# Reading a minibinder's interface with a chromosome segregation ATPase

A tyrosine projects from a helix of the target, a chromosome segregation ATPase from Cyanobacteriota, offering an aromatic surface among glutamines, charged groups and hydrophobic side chains. A 94-residue minibinder meets this site with two strands and nearby loops. Binding was never measured, so every structure and effect described here is a computed prediction.

Target sequence: MARARQLAQEGSYQEAIATATQIGSNRALYDEAQSDISSWQGRVQGRQKLQQAYRAAETGTPAALAAAIALASEVPADSATRSDADLIINQWSWQILSLATAQASSNLPSAVEMARQVPPRTEAYNAAQLKIQEWQQQQPVLPDDLQ

Starting binder sequence: MSKKMTLKEFRKKFEELGEKLKKEYGFEIIPPLPPDEDDDEKVFYSYLLVPGAAVPIRVEKEGNKVTSLTFSLYNITKEQKEKIKKAYEEIMNR

The predicted pose of the binder on its target:
């Protein structure tokens, strides 16, 4: 600023304006370019993270689905990728509970362990906690010991 | 699936399959299309969202050829399996 004013005072006013404009324009262009690059990198990383989650969920076991939920939860707040991640997270949470419920008919301790894989802050979490309480009441410590 | 096809042919059929499943049954594929580049990825995943489950869809490719398309029909109802198999046969096995 002082340099530009000095140029103007010497009658080099156009050079003073160009100097100040050039510095400001270059800094503004640099910041805008960095913002675009950061946005593009975030979208690429979100897609890659979601593919990692999809791969982790492929075997369909409760532990695999829970690990996939954790990976998908790391997807950045990119609008399109985040929306897909939220949908699949909640779908997987219900799938874990469905698997646990199917196991409960033959192995209550295993069903409880499966339902515990439902992560907090997913749609199925509260329902899973209620099922765990119900199943633990059906298998107090050793039901056969009462005989 | 034993039949190889080009990535371009596969993407067209896959989009038709997704549109059929969505229109007839409300089942949605996410993402709806696999990536369209010659990148190094040999395996790509999508999921078919149905009531109560996410059905894994695994796509394998070698270069620009799709070599395998697999739906993992675990943990879904018999009715859902039949709907998926019917749509698959109408689109992919022509």
């Amino acid at each position: 600023m002082a340099r530009a004013r000095q140029l103007a005072q010497e009658g080099s006013y156009q050079e003073a304006i160009a100097t100040a404009t050039q510095i400001g324009s270059n800094r503004a262009l640099y910041d805008e370019a960095q913002s675009d690059i950061s946005s593009w990198q975030g979208r690429v990383q979100g897609r890659q993270k979601l593919q990692q989650a999809y791969r982790a969920a492929e075997t369909g076991t409760p532990a695999a689905l829970a690990a996939a939920i954790a990976l998908a939860s790391e997807v950045p707040a990119d609008s399109a990728t985040r929306s897909d991640a939220d949908l699949i997270i909640n779908q997987w949470s219900w799938q874990i509970l469905s698997l646990a419920t199917a196991q409960a008919s033959s192995n209550l301790p295993s069903a409880v362990e499966m339902a515990r894989q439902v992560p907090p802050r997913t749609e199925a979490y509260n329902a899973a906690q209620l099922k765990i309480q119900e199943w633990q009441q059906q298998q107090p410590v050793l039901p056969d010991d009462l005989q | 699936m034993s039949k190889k096809m080009t990535l371009k042919e596969f993407r067209k059929k896959f989009e038709e399959l997704g549109e059929k499943l969505k229109k007839e049954y409300g089942f949605e594929i996410i993402p709806p299309l696999p990536p369209d580049e010659d990148d190094d990825e040999k395996v790509f995943y999508s999921y078919l969202l149905v009531p109560g489950a996410a059905v894994p869809i695994r796509v394998e490719k070698e270069g620009n050829k799709v070599t395998s398309l697999t739906f993992s029909l675990y943990n879904i109802t018999k009715e859902q399996k039949e709907k998926i198999k019917k749509a698959y046969e109408e689109i992919m096995n022509r």

Each variant is made from the running best, initially the starting design, and compared with it. All substitutions are in the binder.

## The strands against the target's helices

Binder Ile30 rests on target Asp84 and Leu87, Gly52 grazes target Gln91 and Gln95, and the backbone of Ala54 hydrogen-bonds to that same Gln95. Does Ile30Lys + Gly52Ala + Ala54Ile undermine what the running best already does well?

Yes, predicted binding suffers severely, and no reliable docking emerges. Lost hydrophobic packing or crowding near the glutamines could be responsible, but the three effects cannot be separated.

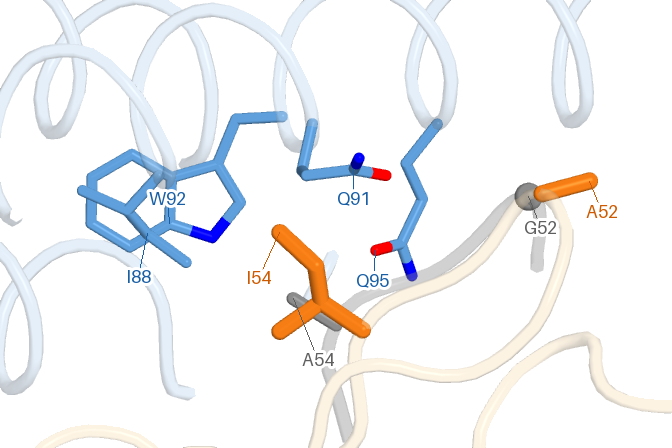
Ala54Ile and Gly52Ala near target Ile88, Gln91, Trp92 and Gln95, with old side chains gray, new ones orange and target residues blue. The close-ups each come from a single predicted structure, whose polar contacts are dashed; a bond that most other predictions lack is treated as absent in the text.

Binder Phe44 brushes target Gln51, while Tyr47 lies against target Tyr54, Ile88 and Trp92 and hydrogen-bonds to the Tyr54 backbone. Binder Ala54 makes its backbone bond to target Gln95. What happens to affinity with Phe44Ala + Tyr47Val + Ala54Glu?

Predicted affinity falls sharply, leaving the binder's placement uncertain. Valine may be too short to reach the hydrophobic patch, although either accompanying substitution could also contribute.

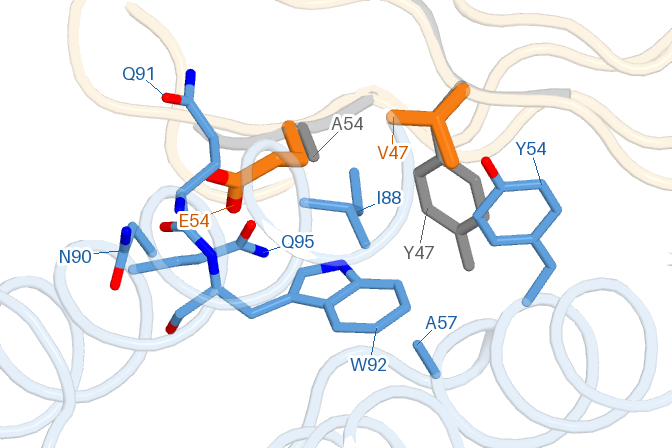
Tyr47Val and Ala54Glu overlaid on the earlier pose, near target Tyr54, Ile88, Trp92 and Gln95.

On the second strand, binder Pro56 sits against target Glu58. Is the effect of Pro56Lys on affinity positive, negative, or null?

Strongly negative in the prediction, with no dependable bound arrangement. Lysine could in principle pair with the glutamate, but proline's compact shape or backbone restraint probably matters more here.

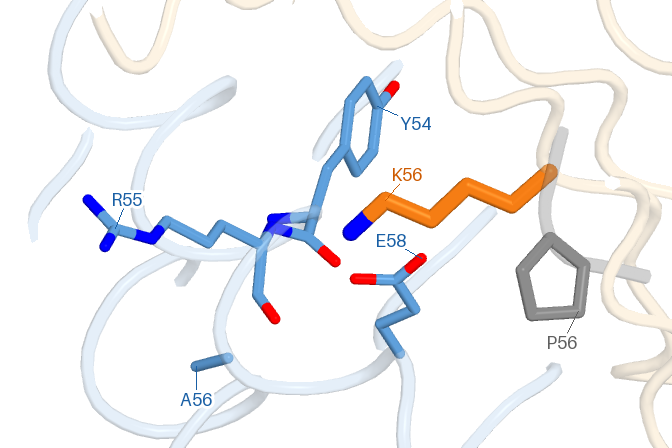
Pro56Lys overlaid on the earlier pose, beside target Tyr54, Arg55 and Glu58.

Binder Val50 hydrogen-bonds through its backbone to target Gln91. Does Val50Ile undermine the running best?

No, it keeps pace in predicted binding, though it is not carried forward. The backbone bond persists, and elsewhere binder Asp39 gains a salt bridge to target Arg47. A main-chain contact can plausibly tolerate one beta-branched side chain replacing another.

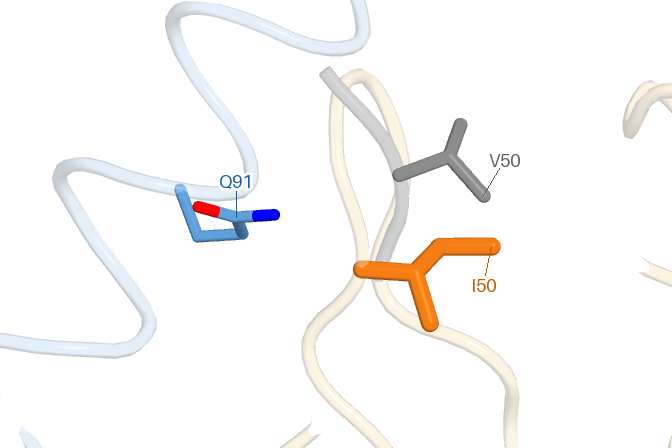
Val50Ile next to target Gln91.

## Around target Tyr54 and Glu58

Binder Tyr45 lies across target Tyr54, Arg55 and Glu58, hydrogen-bonding to Glu58 and, through its backbone, to target Gln51. What happens to affinity when Tyr45Asn is introduced?

Computed affinity drops steeply, and the complex is no longer well defined. Asparagine can form hydrogen bonds, but it likely lacks the reach and surface to replace the ring.

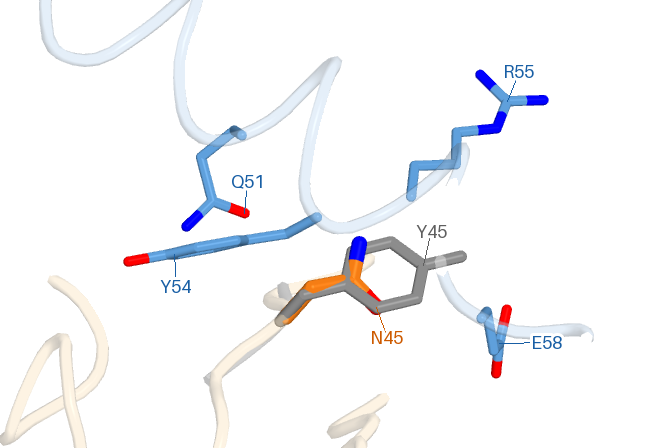
Tyr45Asn overlaid on the earlier pose, with target Gln51, Tyr54, Arg55 and Glu58.

Binder Pro31 touches target Tyr54, Phe44 skims target Gln51, and Tyr45 spans that helix from Gln51 to Glu58. Is the effect of Pro31Phe + Phe44Tyr + Tyr45Lys positive, negative, or null?

The predicted effect is negative and large, and no trustworthy pose results. Losing binder Tyr45 is a reasonable suspect given the asparagine result, but replacing the loop proline may add to the damage.

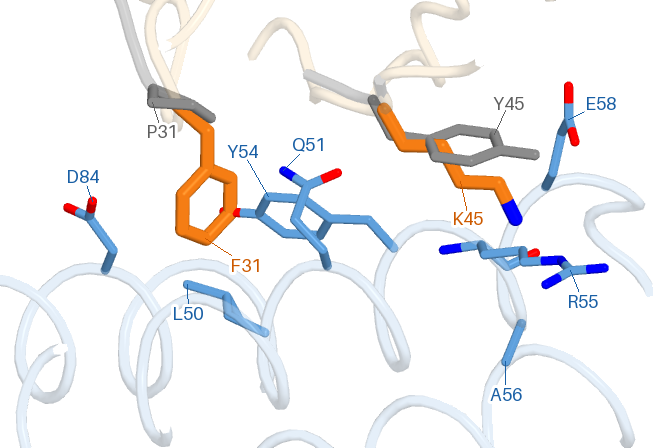
Tyr45Lys and Pro31Phe overlaid on the earlier pose, near target Gln51, Tyr54, Glu58 and Asp84.

Binder Leu49 leans on target Gln91, Arg58 forms a salt bridge with target Glu58, and Phe44 only just reaches target Gln51. Does Phe44Leu + Leu49Val + Arg58His undermine the running best?

Yes, modelled binding is far weaker, without a convincing placement. Histidine is shorter than arginine and mostly neutral, so it may forfeit the salt bridge, while valine may loosen packing. Neither effect is isolated.

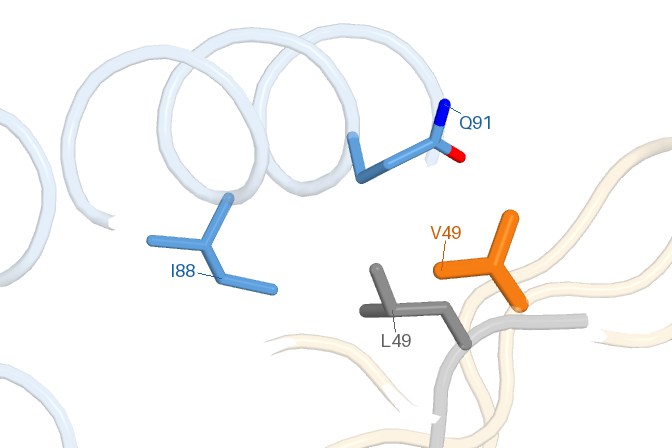
Leu49Val beside target Ile88 and Gln91.

Binder Tyr45 combines packing along the target helix with hydrogen bonds to its Gln51 and Glu58. What happens to affinity with Tyr45Leu?

Predicted affinity falls. Leucine keeps the backbone bond to target Gln51 and still covers Tyr54, Arg55 and Glu58, but the hydrogen bond to Glu58 disappears. Since asparagine costs more, hydrophobic bulk seems to preserve the docking, with tyrosine's hydroxyl probably adding further support.

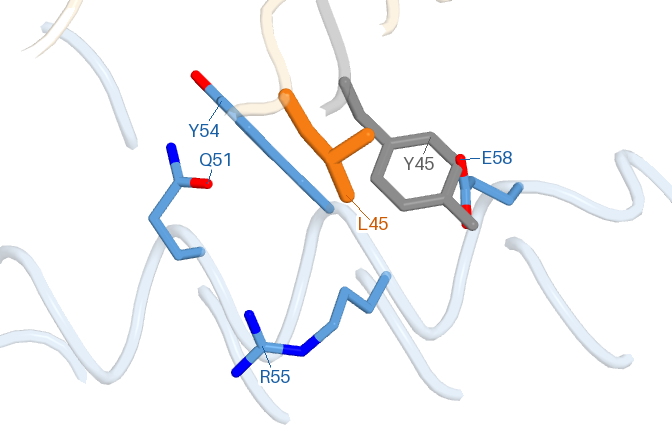
Tyr45Leu against target Gln51, Tyr54, Arg55 and Glu58.

Binder Arg58 pairs its positive charge with target Glu58. Is the effect of Arg58Ala positive, negative, or null?

Heavily negative for expected affinity, and the binder finds no clear position. Alanine has neither the charge nor the reach, suggesting that the salt bridge helps anchor this design.

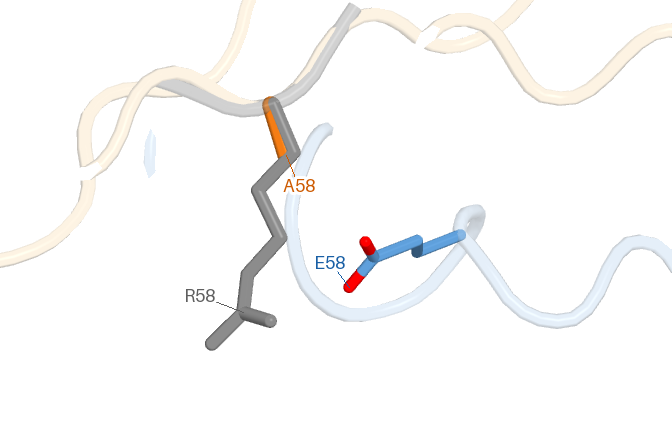
Arg58Ala overlaid on the earlier pose, opposite target Glu58.

## The flanking loops and nearby strand positions

Binder Ile30 contacts target Asp84 and Leu87, Leu49 meets target Gln91, and Arg58 pairs with target Glu58. Does Ile30Leu + Leu49Met + Arg58Tyr undermine the running best?

Yes, by a wide predicted margin, with the docking left in doubt. Losing arginine's charge could suffice, as the alanine variant suggests, but the two conservative substitutions cannot be assumed harmless.

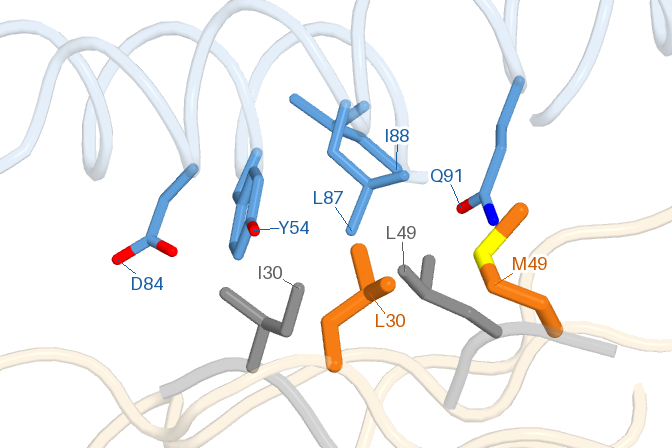
Ile30Leu and Leu49Met near target Tyr54, Asp84, Leu87 and Gln91.

Binder Pro31, Leu49 and Pro56 rest on target Tyr54, Gln91 and Glu58, respectively. What happens to affinity with Pro31Arg + Leu49Ala + Pro56Trp?

Modelled affinity plunges, and no credible complex forms. Large residues replace two compact prolines while the leucine is trimmed, so crowding, added flexibility and lost packing are all possible causes.

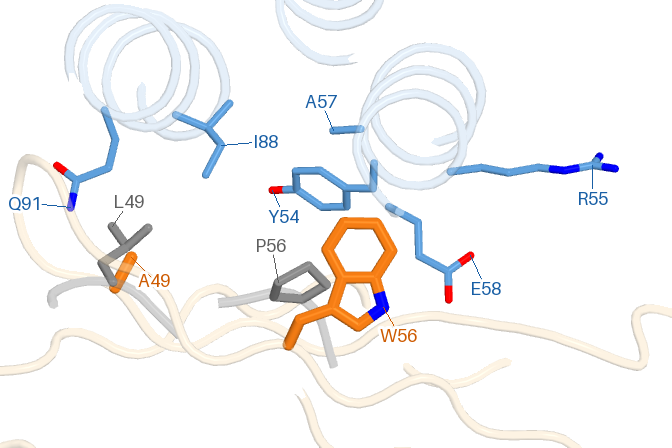
Pro56Trp and Leu49Ala overlaid on the earlier pose, near target Tyr54, Glu58, Ile88 and Gln91.

In a binder loop, Asn75 touches target Leu99. Is the effect of Asn75Phe positive, negative, or null?

Negative, according to the prediction. Phenylalanine contacts target Gly60 as well as Leu99, but the binder shifts and its Ile30 loses touch with target Asp84. Accommodating the ring appears to disturb the fit elsewhere.

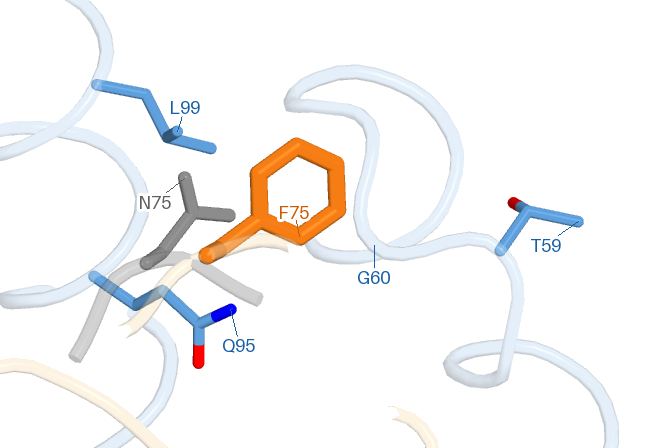
Asn75Phe among target Thr59, Gly60, Gln95 and Leu99.

Binder Ile30 presents a hydrophobic side chain to target Asp84 and Leu87. Does Ile30Asp undermine the running best?

Yes, predicted binding deteriorates greatly, with no settled pose. The new carboxylate probably repels target Asp84 and makes a poor partner for the leucine.

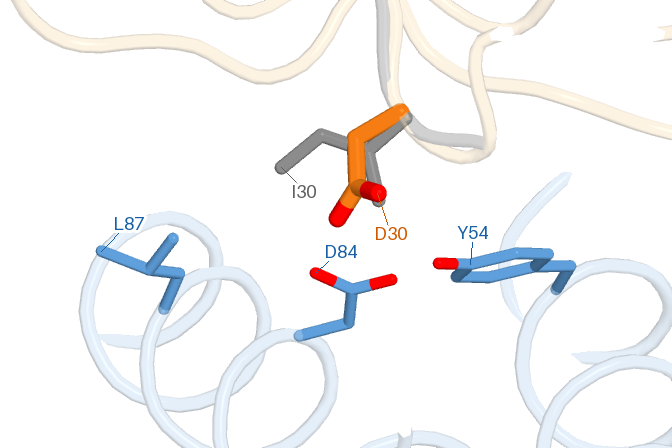
Ile30Asp overlaid on the earlier pose, with target Tyr54, Asp84 and Leu87.

Binder Pro31 meets target Tyr54, Pro56 meets target Glu58, and Asn75 meets target Leu99. What happens to affinity with Pro31Gln + Pro56Arg + Asn75Ser?

Expected affinity falls a long way, and the binder cannot be placed reliably. The result echoes Pro56Lys, another long cation replacing that proline, although the other substitutions may share responsibility.

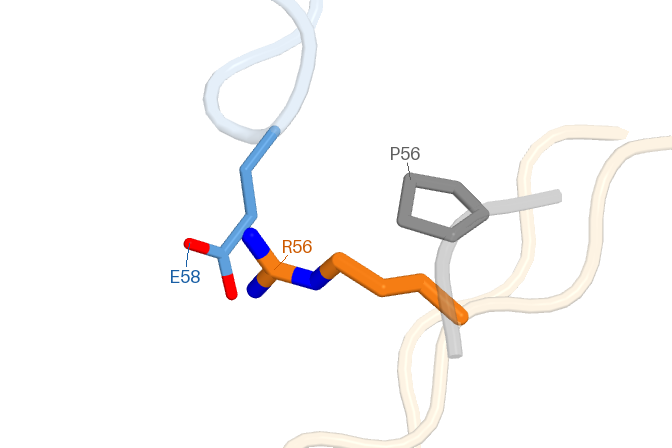
Pro56Arg overlaid on the earlier pose, beside target Glu58.

## Along target Gln91, Trp92 and Gln95

Binder Glu41 has no persistent target contact, Gly52 lightly touches target Gln91 and Gln95, and Ala53 hydrogen-bonds through its backbone to that Gln91. Is the effect of Glu41Asp + Gly52Lys + Ala53Ser positive, negative, or null?

Positive: predicted affinity rises, and this variant becomes the running best with all three substitutions. Binder Asp41 still has no steady partner, Ser53 keeps the backbone bond, and Lys52 grazes target Trp94 and Ser98 as well as both glutamines. These small contact changes do not clearly explain the gain, and no single substitution can be credited.

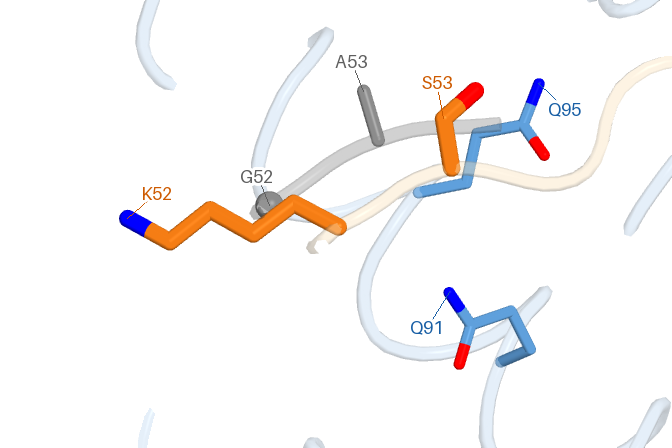
Ala53Ser and Gly52Lys beside target Gln91 and Gln95.

Binder Tyr47 nestles against target Tyr54, Ile88 and Trp92 and hydrogen-bonds to the Tyr54 backbone. Does Tyr47Gln undermine what the new running best does well?

No, it builds on it, improving predicted binding, and is carried forward. Glutamine contacts the same target residues without that hydrogen bond. Elsewhere, binder Ser53 gains a hydrogen bond to target Gln95, while Tyr45 loses its packing against target Glu58. The slimmer, more flexible side chain may let the strands settle more favorably.

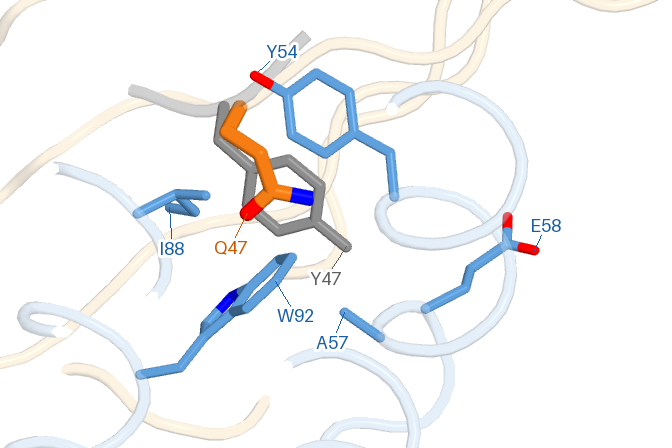
Tyr47Gln among target Tyr54, Ala57, Glu58, Ile88 and Trp92.

## The interface as a whole

The overall best design carries Glu41Asp + Tyr47Gln + Gly52Lys + Ala53Ser. Its predicted binding is far better than the starting design's, and its interface is modelled with confidence.

Final binder sequence: MSKKMTLKEFRKKFEELGEKLKKEYGFEIIPPLPPDEDDDDKVFYSQLLVPKSAVPIRVEKEGNKVTSLTFSLYNITKEQKEKIKKAYEEIMNR

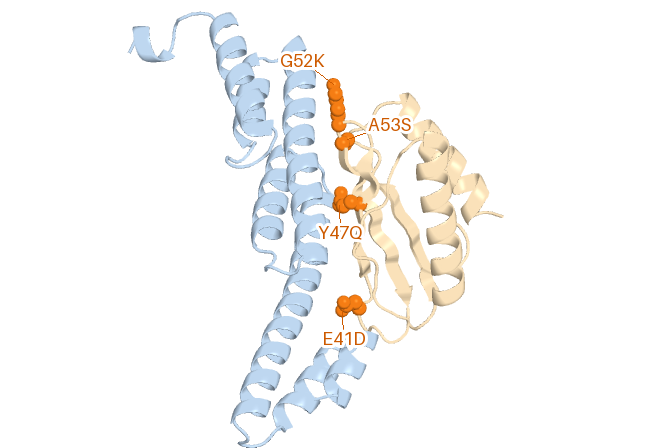
The whole final complex, with the target pale blue, the binder pale orange and side chains that differ from the start as orange spheres.

The predictions favor a binder whose backbone hydrogen-bonds to the target's glutamines: Tyr45 to Gln51, Val50 and Ser53 to Gln91, and Ala54 to Gln95. Binder position 50 accepts valine or isoleucine, and serine at 53 can also bond to target Gln95.

Around target Tyr54, they favor tyrosine at binder position 45 over leucine and especially asparagine. Glutamine is preferred to tyrosine at 47, at least alongside Asp41, Lys52 and Ser53. Binder Pro31 and Pro32 also meet target Tyr54 in the final complex, while hydrophobic Ile30 and Leu49 cover target Ile88 and Leu87, respectively.

Near target Glu58, they favor keeping binder Pro56 and Arg58, although the arginine's starting salt bridge is not among the final contacts. Binder position 75 suits the modest, polar asparagine, which bonds to the backbone of target Gly60 and touches Leu99. The choices to avoid in the binder, by these predictions, are an acid at 30, a short polar residue at 45, a long cation at 56, loss of arginine at 58 and a bulky ring at 75.